Shaping a minibinder against SsgA

The starting design is a minibinder of 77 residues directed at SsgA, a sporulation and cell division protein of actinomycetes.

Starting design: ELSIFTLILVLYYEFKKQGLSNEEIAKKIYEEYKEKFSEFGMKELKYDKETNKFLILGSGKYSYPSQDFDVSKYNFQ

Target: MPAALEQATQAHLIVSAHRSALLSVKLRYHPEDPLAVRMVFPAEYAVDGTDPVPAAPAAEGLPSPQAPPEVEWVFARELLAAGLDLPSGVGDVHIRPAPGQHTMVELRAPEGIALLRFDSGDLRRFLRHSYSAVPEGEEFHHLDPDRALAELLG

Predicted structure:
């Protein structure tokens, strides 16, 4: 029953106090990997009708020459959930509520800092679906210790 | 592919059953599995006594930014 969840959403990358750029963001949750949520960004994004060609070879395992390269960030589900209500995160990821039912996600990378604004309702809906699939406190029941140990040893 | 969080939690339970403290567990996970975890971009795993959480330090790769993680929150069946 617990199928993988994917939710397409949008975030505004804050460029200045009065400007933002719209990004397509995918949110992913895998019940067999119950502690993590994943935010997936295009490796480069286009704001117009021009489709960029990937600068590096595509990392996908399937023969899909039109699939754009993706950049995936992995967070603890608990961090995203906490950040919707209270400024949270002490490392490279900081998540906090913002006015107008928005949530800010700050990502620190070697190239710089990205500040992203999400609709809080979109993030709450995604988390609600993830907690319906794997309730809080039941995460251990959804992982396979033998699979995890095999990955560690391989 | 399982996330670093799931792998750490499984190792936490294995070492906890052996009677290791959280600080000992963080050291043991890092020392024994650092090459495997470096494939995910993890540079270091530390235990913070004041918060009772693990701190995962990233190597600068986008996949796993540095963040804290409360392994004790997930120790129920």
């Amino acid at each position: 029953m617990p199928a993988a969840l994917e939710q397409a959403t949008q975030a505004h990358l804050i460029v200045s106090a009065h400007r933002s750029a719209l990004l397509s963001v995918k949110l992913r949750y895998h019940p067999e990997d119950p502690l993590a949520v994943r935010m997936v960004f295009p490796a480069e994004y286009a704001v117009d009708g021009t489709d960029p060609v990937p600068a590096a070879p595509a990392a996908e395992g399937l023969p899909s020459p039109q699939a754009p390269p993706e950049v995936e960030w992995v967070f603890a589900r608990e961090l995203l959930a906490a950040g919707l209500d209270l400024p949270s995160g002490v490392g490279d990821v900081h998540i906090r509520p913002a006015p107008g039912q928005h949530t800010m996600v700050e990502l620190r990378a070697p190239e710089g800092i990205a500040l992203l604004r999400f609709d809080s309702g979109d993030l709450r809906r995604f988390l609600r679906h993830s907690y319906s699939a794997v309730p809080e406190g039941e995460e251990f029941h959804h992982l396979d210790p033998d699979r995890a140990l095999a990955e560690l040893l391989g | 592919e399982l996330s670093i969080f799931t792998l750490i939690l499984v190792l936490y339970y294995e070492f906890k059953k052996q009677g290791l403290s959280n600080e000992e567990i963080a050291k043991k996970i890092y020392e024994e599995y650092k090459e495997k975890f470096s494939e995910f971009g993890m540079k270091e795993l530390k235990y913070d006594k004041e918060t009772n959480k693990f701190l995962i330090l990233g190597s600068g790769k986008y996949s796993y930014p540095s963040q804290d993680f409360d392994v004790s929150k997930y120790n129920f069946q």

Every structure and outcome described here comes from computational prediction, and none has been measured.

The binder's first helix lays Phe5, Leu7, Leu9, Val10 and Tyr13 across a largely nonpolar target surface that includes Leu35, Phe140, Leu143, Ala148 and Leu152. Binder Ser3 and Thr6 hydrogen bond to target Asp33, and the second helix helps cover target Leu152. Binder residues 62 to 68 run along target Val71 to Ala76 and Val90 to Val93, while the tail reaches target His141. Each step makes replacements in the reference, the best binder so far, which is initially this design.

What happens on changing tyrosine 33 to phenylalanine and glutamine 77 to histidine? Predicted binding is essentially unchanged, and the reference stays. In the second helix, Phe33 rests against target Leu152 as tyrosine does, so that contact seems not to need the hydroxyl. At the tail, His77 gives up the contact with target His141.

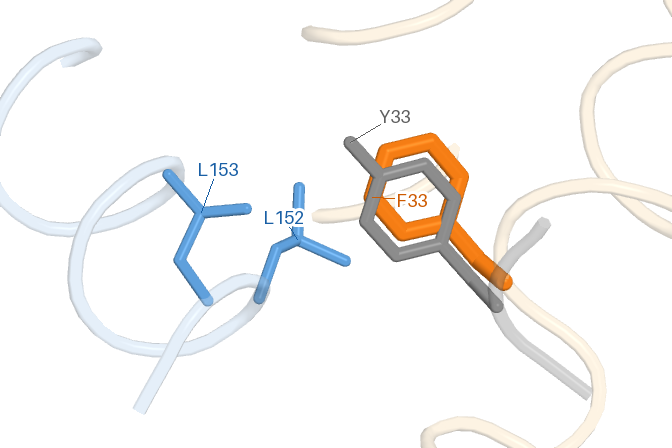
Tyrosine 33 (gray, the old side chain) to phenylalanine (orange, the new one), with target Leu152 and Leu153 in blue. Dashes in these pictures mark polar contacts in a single prediction; the description keeps to bonds found in a majority of the models.

How does the design fare with threonine 6 to serine and serine 63 to proline? Predicted binding is improved, and both replacements enter the reference. Ser6 keeps the hydrogen bond to target Asp33 and the contact with Leu143. Pro63 keeps the backbone hydrogen bond to target Val74, and nearby binder Ser66 settles against target Asp92. Proline may stiffen the loop in a useful shape, though its effect cannot be separated from that of Ser6.

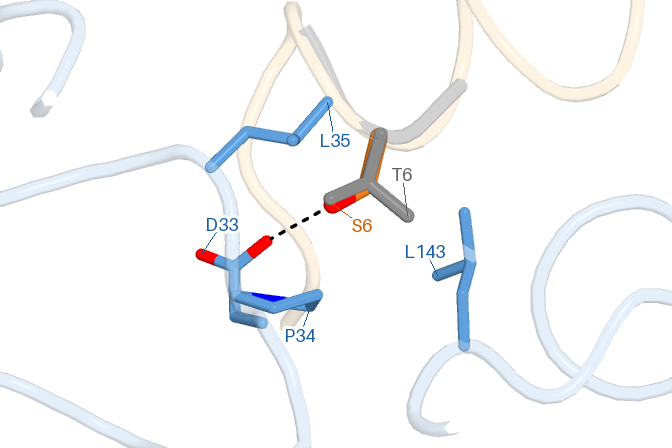
Threonine 6 to serine, beside target Asp33, Pro34, Leu35 and Leu143.

What follows from glutamate 1 to tyrosine, proline 63 to tryptophan and serine 66 to arginine? The variant is inferior by the score and is dropped. Tyr1 removes a negative charge near target Glu151, and Trp63 retains the backbone bond to target Val74. Arg66 exchanges serine's side-chain hydrogen bond to target Asp92 for a salt bridge. These reasonable contacts do not explain the decline; losing proline's rigidity is one possibility.

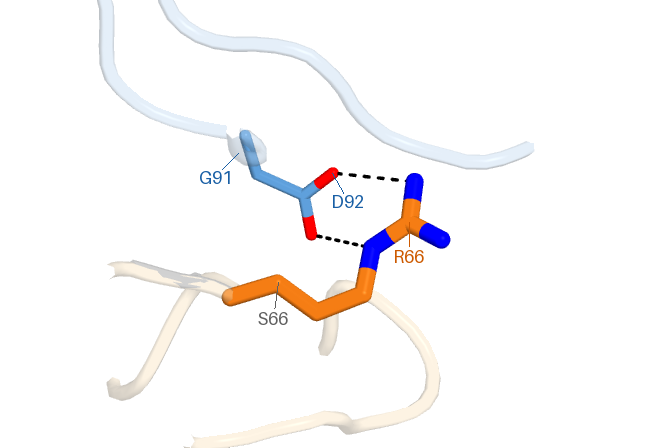
Serine 66 to arginine, with target Gly91 and Asp92.

And what of glutamate 1 to lysine with serine 66 to tyrosine? Predicted binding stays about level, so neither is kept. Lys1 removes the like charge near target Glu151, and its backbone bonds to target Arg38. Tyr66 loses the hydrogen bonds to target Asp92 and only grazes Val90 and Gly91. A gain may offset a loss, or those bonds may be dispensable.

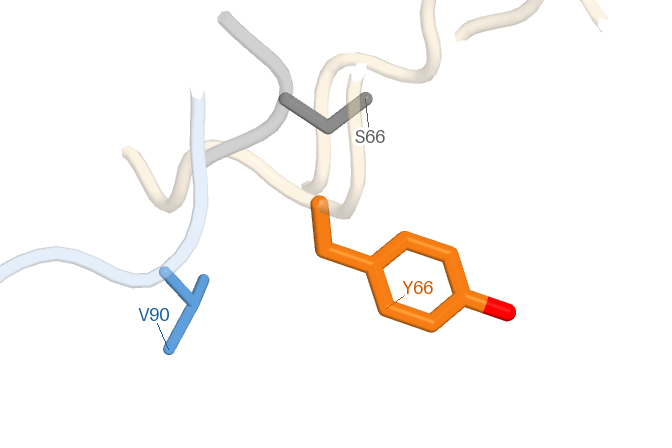
Serine 66 to tyrosine near target Val90, with the old binder overlaid on the new pose.

What is the effect of leucine 7 to glutamate, tyrosine 62 to phenylalanine and serine 66 to arginine? Predicted binding is reduced, and the reference stands. Phe62 still lies against target Val71 and Trp73, adding Glu72, and Arg66 again pairs with target Asp92. Glu7, however, puts a carboxylate against nonpolar target Ala148 and Leu152, close to the negative Glu151, whose backbone loses its bond from binder Lys36. That mismatch is a plausible cause, though it is not isolated.

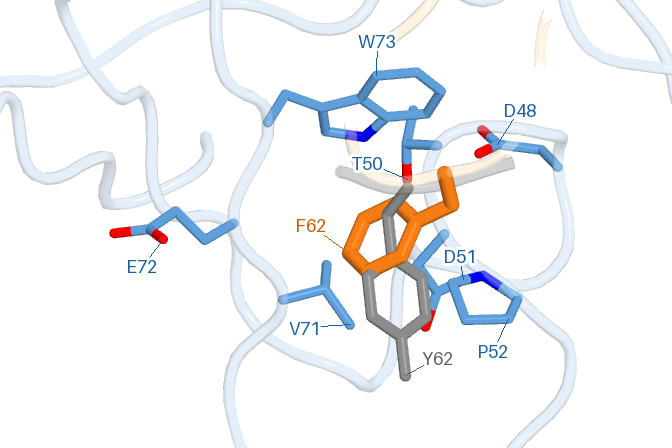
Tyrosine 62 to phenylalanine, among target residues including Val71, Glu72 and Trp73.

How do leucine 2 to alanine and proline 65 to arginine turn out? Predicted binding is greatly reduced, and both are discarded. Ala2 keeps a backbone bond to target Glu151 but loses leucine's packing against Asp33, Leu143, Arg147 and Ala148. Pro65 nestles among target Trp73, Phe75, Asp92 and Val93, whereas the long, charged Arg65 hardly engages. Binder Tyr62 and Pro63 also lose their contacts, so the damage appears to involve two separate patches.

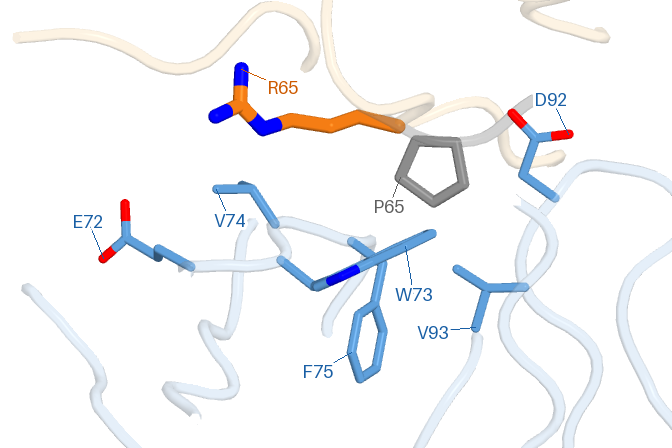
Proline 65 to arginine, with target Glu72 to Phe75, Asp92 and Val93.

What comes of leucine 2 to isoleucine and leucine 11 to alanine? The variant is roughly equal by the score and is not adopted. Ile2 retains only the contact with target Ala148, and the short Ala11 scarcely reaches target Leu152. Binder Lys36 trades its bond to the backbone of target Glu151 for a salt bridge, which may compensate. Neither leucine appears indispensable.

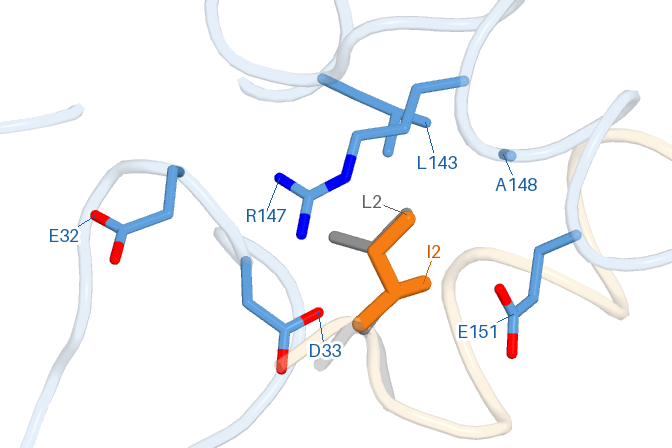
Leucine 2 to isoleucine, near target Asp33, Leu143, Arg147, Ala148 and Glu151.

Where do glutamate 1 to serine and glutamine 77 to asparagine lead? This design is superior by the score and becomes the reference. Ser1 makes little contact but removes the like charge beside target Glu151. Asn77 forms a backbone hydrogen bond to target His141, and binder Asn75 now meets target Gly137. Either end could be responsible, and earlier combinations that removed the same charge bring no net gain.

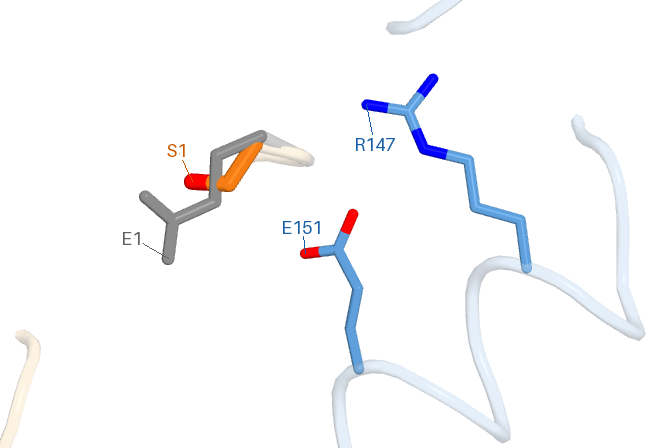
Glutamate 1 to serine, with target Arg147 and Glu151.

What does phenylalanine 40 to methionine do alone? Predicted binding is improved, and Met40 is carried forward. Neither side chain at this position in the second helix makes lasting contact with the target, so the interface offers no explanation. The more flexible methionine may suit the binder's own packing.

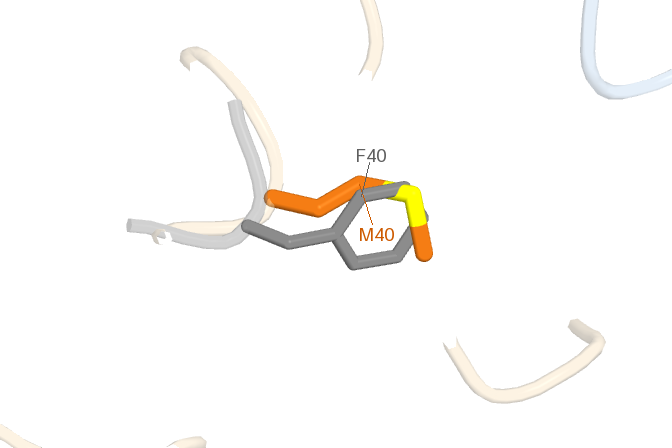
Phenylalanine 40 to methionine, with no target residue near enough to draw.

How does the binder respond to proline 63 to tyrosine and asparagine 77 to serine? Its predicted binding is reduced, leaving the reference in place. Ser77 preserves the backbone bond to target His141, but Tyr63 loses the one to target Val74. Binder Gln67 also loses its bond to that valine, and binder Asp68 leaves target Val90. The pattern suggests a loop that sits less well without proline.

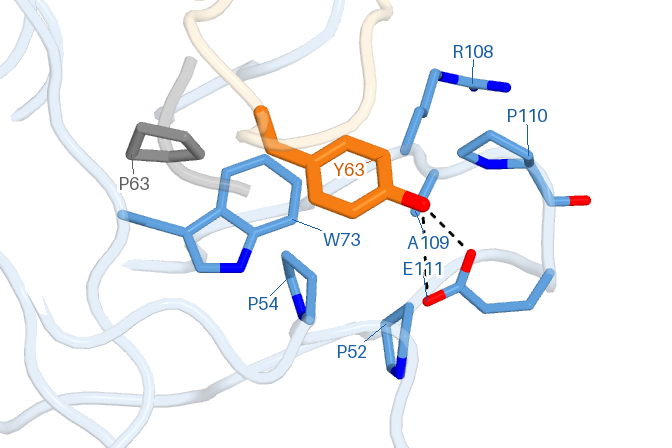
Proline 63 to tyrosine, with target residues including Trp73, Arg108 and Pro110.

What about serine 66 to asparagine with asparagine 75 to tryptophan? By the score the pair is inferior, and it is set aside. Asn66 keeps the backbone bonds to target Asp92 but lacks serine's side-chain bond. Bulky Trp75 leaves target Gly137, while binder Phe76 and Asn77 lose their holds on target Phe140 and His141. Since the Tyr66 variant holds level without those Asp92 bonds, the loosened tail may matter more.

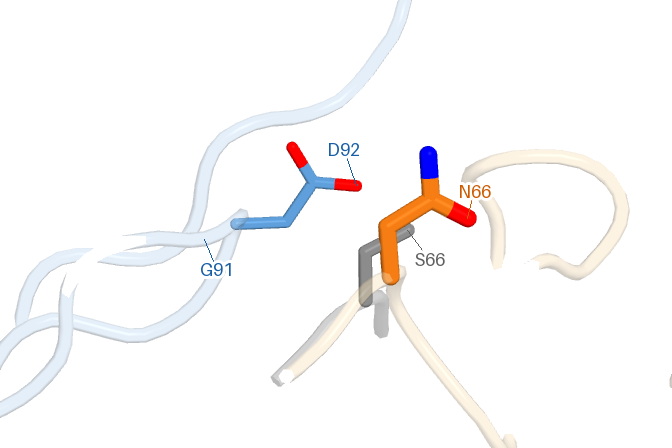
Serine 66 to asparagine, beside target Gly91 and Asp92.

What results from proline 63 to tyrosine with glutamine 67 to methionine? Predicted binding is reduced, and neither is retained. Tyr63 again loses the bond to target Val74, although binder Tyr64 gains one. On the binder's strand, Met67 touches target Ala76 but has no amide to reproduce glutamine's bonds to the backbone of Val74 and Ala76. Binder Phe5 and Tyr62 shed some packing too. Both replacements may contribute.

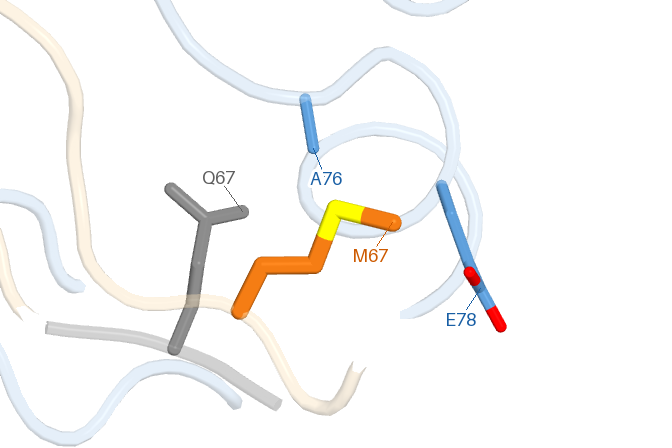
Glutamine 67 to methionine near target Ala76 and Glu78, with the old binder superposed on the new pose.

How do tyrosine 33 to phenylalanine, tyrosine 62 to proline and aspartate 68 to tyrosine perform together? Predicted binding is improved, and all three join the reference. Phe33 still covers target Leu152, and Pro62 keeps the contacts with target Val71 and Trp73. Tyr68 lies against target Val90 without aspartate's hydrogen bond to its backbone. A stiffer loop or an aromatic partner for that valine could help, but no single replacement can be credited.

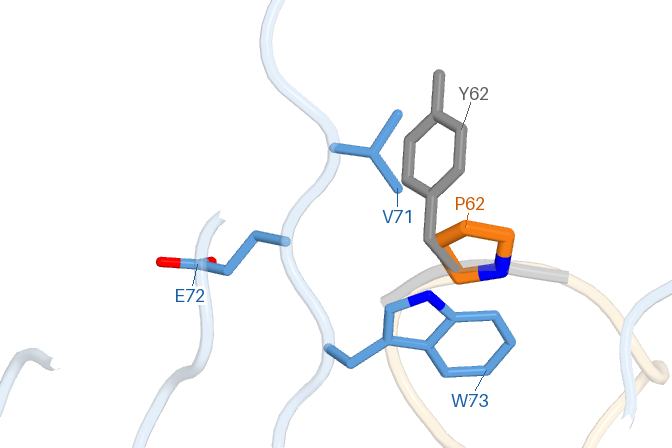
Tyrosine 62 to proline, with target Val71, Glu72 and Trp73.

What happens with valine 10 to phenylalanine? Predicted binding is about unchanged, so Val10 remains. The ring keeps the contacts with target Pro145 and Ala148 and reaches Leu149 and Leu152, but both this position and binder Leu9 lose touch with target Leu143. The extra bulk seems to redistribute the helix's packing without benefit.

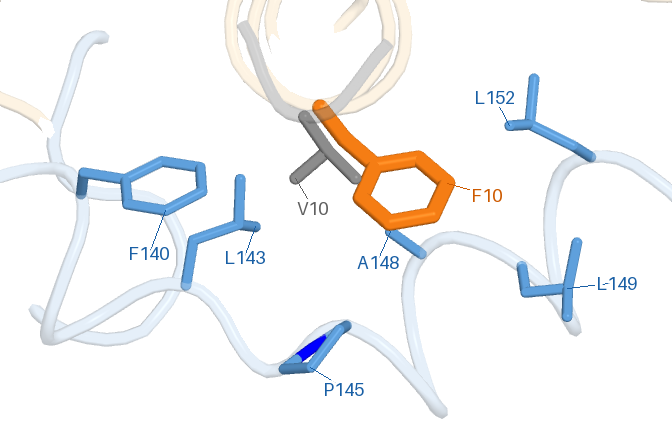
Valine 10 to phenylalanine, among target Phe140, Leu143, Pro145, Ala148, Leu149 and Leu152.

What is the outcome of serine 6 to glutamate, leucine 9 to alanine and phenylalanine 69 to asparagine? The design is far inferior by the score and is discarded. Glu6 replaces a hydrogen bond to target Asp33 with a like charge beside it. Ala9 gives up most of leucine's contact with target Leu35, Phe140 and Leu143, and on the strand, polar Asn69 no longer covers target Leu35. Binder Gln67 also loses its bond to target Val74. Repulsion and lost nonpolar packing probably combine.

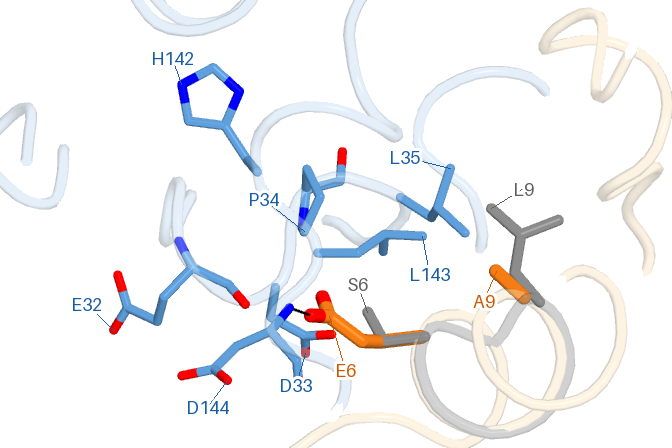
Serine 6 to glutamate and leucine 9 to alanine, with target residues including Asp33, Leu35 and Leu143.

Where do proline 63 to serine and asparagine 77 to glutamine leave the design? Predicted binding is sharply reduced, and the reference holds. Both restored starting residues keep their backbone bonds, to target Val74 and His141 respectively. Yet binder Phe5 and Gln67 lose their contacts with target Val74, and binder Ser66 fits less closely against target Asp92. This is consistent with Pro63 positioning its neighbors, although Gln77 may share responsibility.

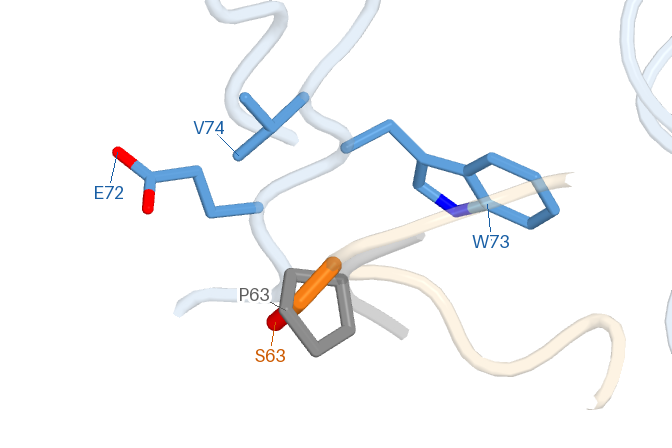
Proline 63 to serine, alongside target Glu72, Trp73 and Val74.

What does proline 65 to isoleucine do by itself? It greatly reduces predicted binding, so Pro65 stays. Ile65 makes a backbone bond to target Asp92 but loses the fit among Trp73, Phe75 and Val93, and binder Pro62 comes away from target Val71 and Trp73. Nonpolar isoleucine loses this fit just as charged arginine does, suggesting that the site favors proline's compact ring and constrained backbone.

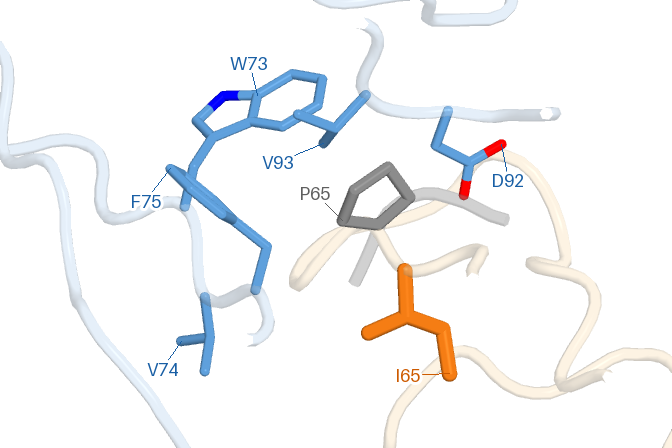
Proline 65 to isoleucine, with target Trp73, Val74, Phe75, Asp92 and Val93.

How do leucine 2 to methionine, tyrosine 13 to alanine and phenylalanine 37 to glutamate fare? Predicted binding is reduced, and none is kept. Met2 preserves most of leucine's contacts, though not that with target Asp33, and Ala13 still touches target Phe140. Glu37, in the second helix, abandons target Leu152. Exchanging an aromatic ring for a charge beside that leucine is a plausible cost, though the other replacements may add to it.

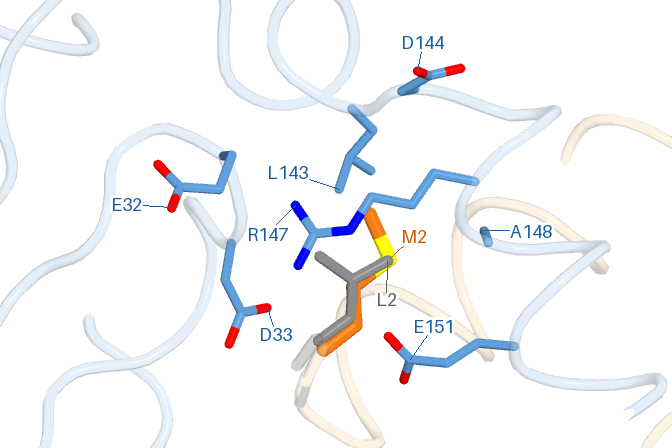
Leucine 2 to methionine, near target Asp33, Arg147, Ala148 and Glu151.

The best design overall is the reference that carries Ser1, Ser6, Phe33, Met40, Pro62, Pro63, Tyr68 and Asn77. It is far superior to the start by the score, and its interface is predicted with confidence.

Final design: SLSIFSLILVLYYEFKKQGLSNEEIAKKIYEEFKEKFSEMGMKELKYDKETNKFLILGSGKPPYPSQYFDVSKYNFN

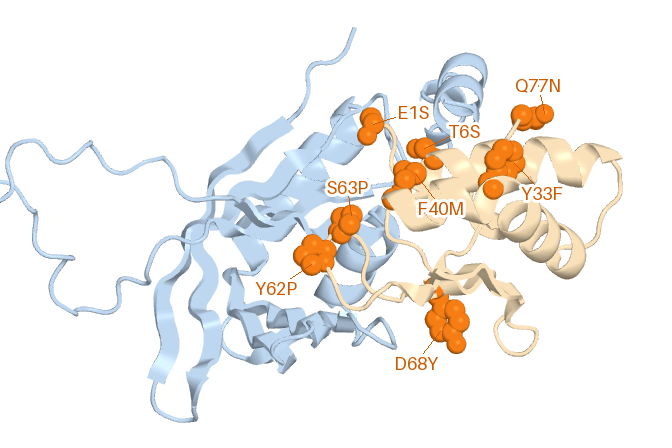
The final complex, with the target pale blue, the binder pale orange and the side chains that differ from the start as orange spheres.

What, then, does SsgA want from a binder? The predictions favor a nonpolar helical face, with binder Phe5, Leu7, Leu9 and Val10 covering target Leu35, Leu143, Ala148 and Leu152, supported by aromatic rings at binder positions 33, 37 and 69. Small hydroxyl side chains at binder positions 3 and 6 suit target Asp33.

Along the target's strands, the predictions favor a proline-rich loop. The evidence is clearest for binder Pro65, tested alone, while Pro63 has repeated support from combinations, and Pro62 and Tyr68 belong to one favorable set. Binder Gln67 supplies an amide for the backbone of target Val74 and Ala76. The favored design also has an uncharged first side chain, methionine at position 40 away from the interface, and asparagines at 75 and 77 that lie against target Gly137 and His141.

The predictions argue against replacing binder Pro63 or Pro65. Less directly, because the evidence comes from combined replacements, they disfavor glutamate at binder positions 6, 7 and 37, stripping the nonpolar cover from target Leu35, and a bulky residue at binder position 75.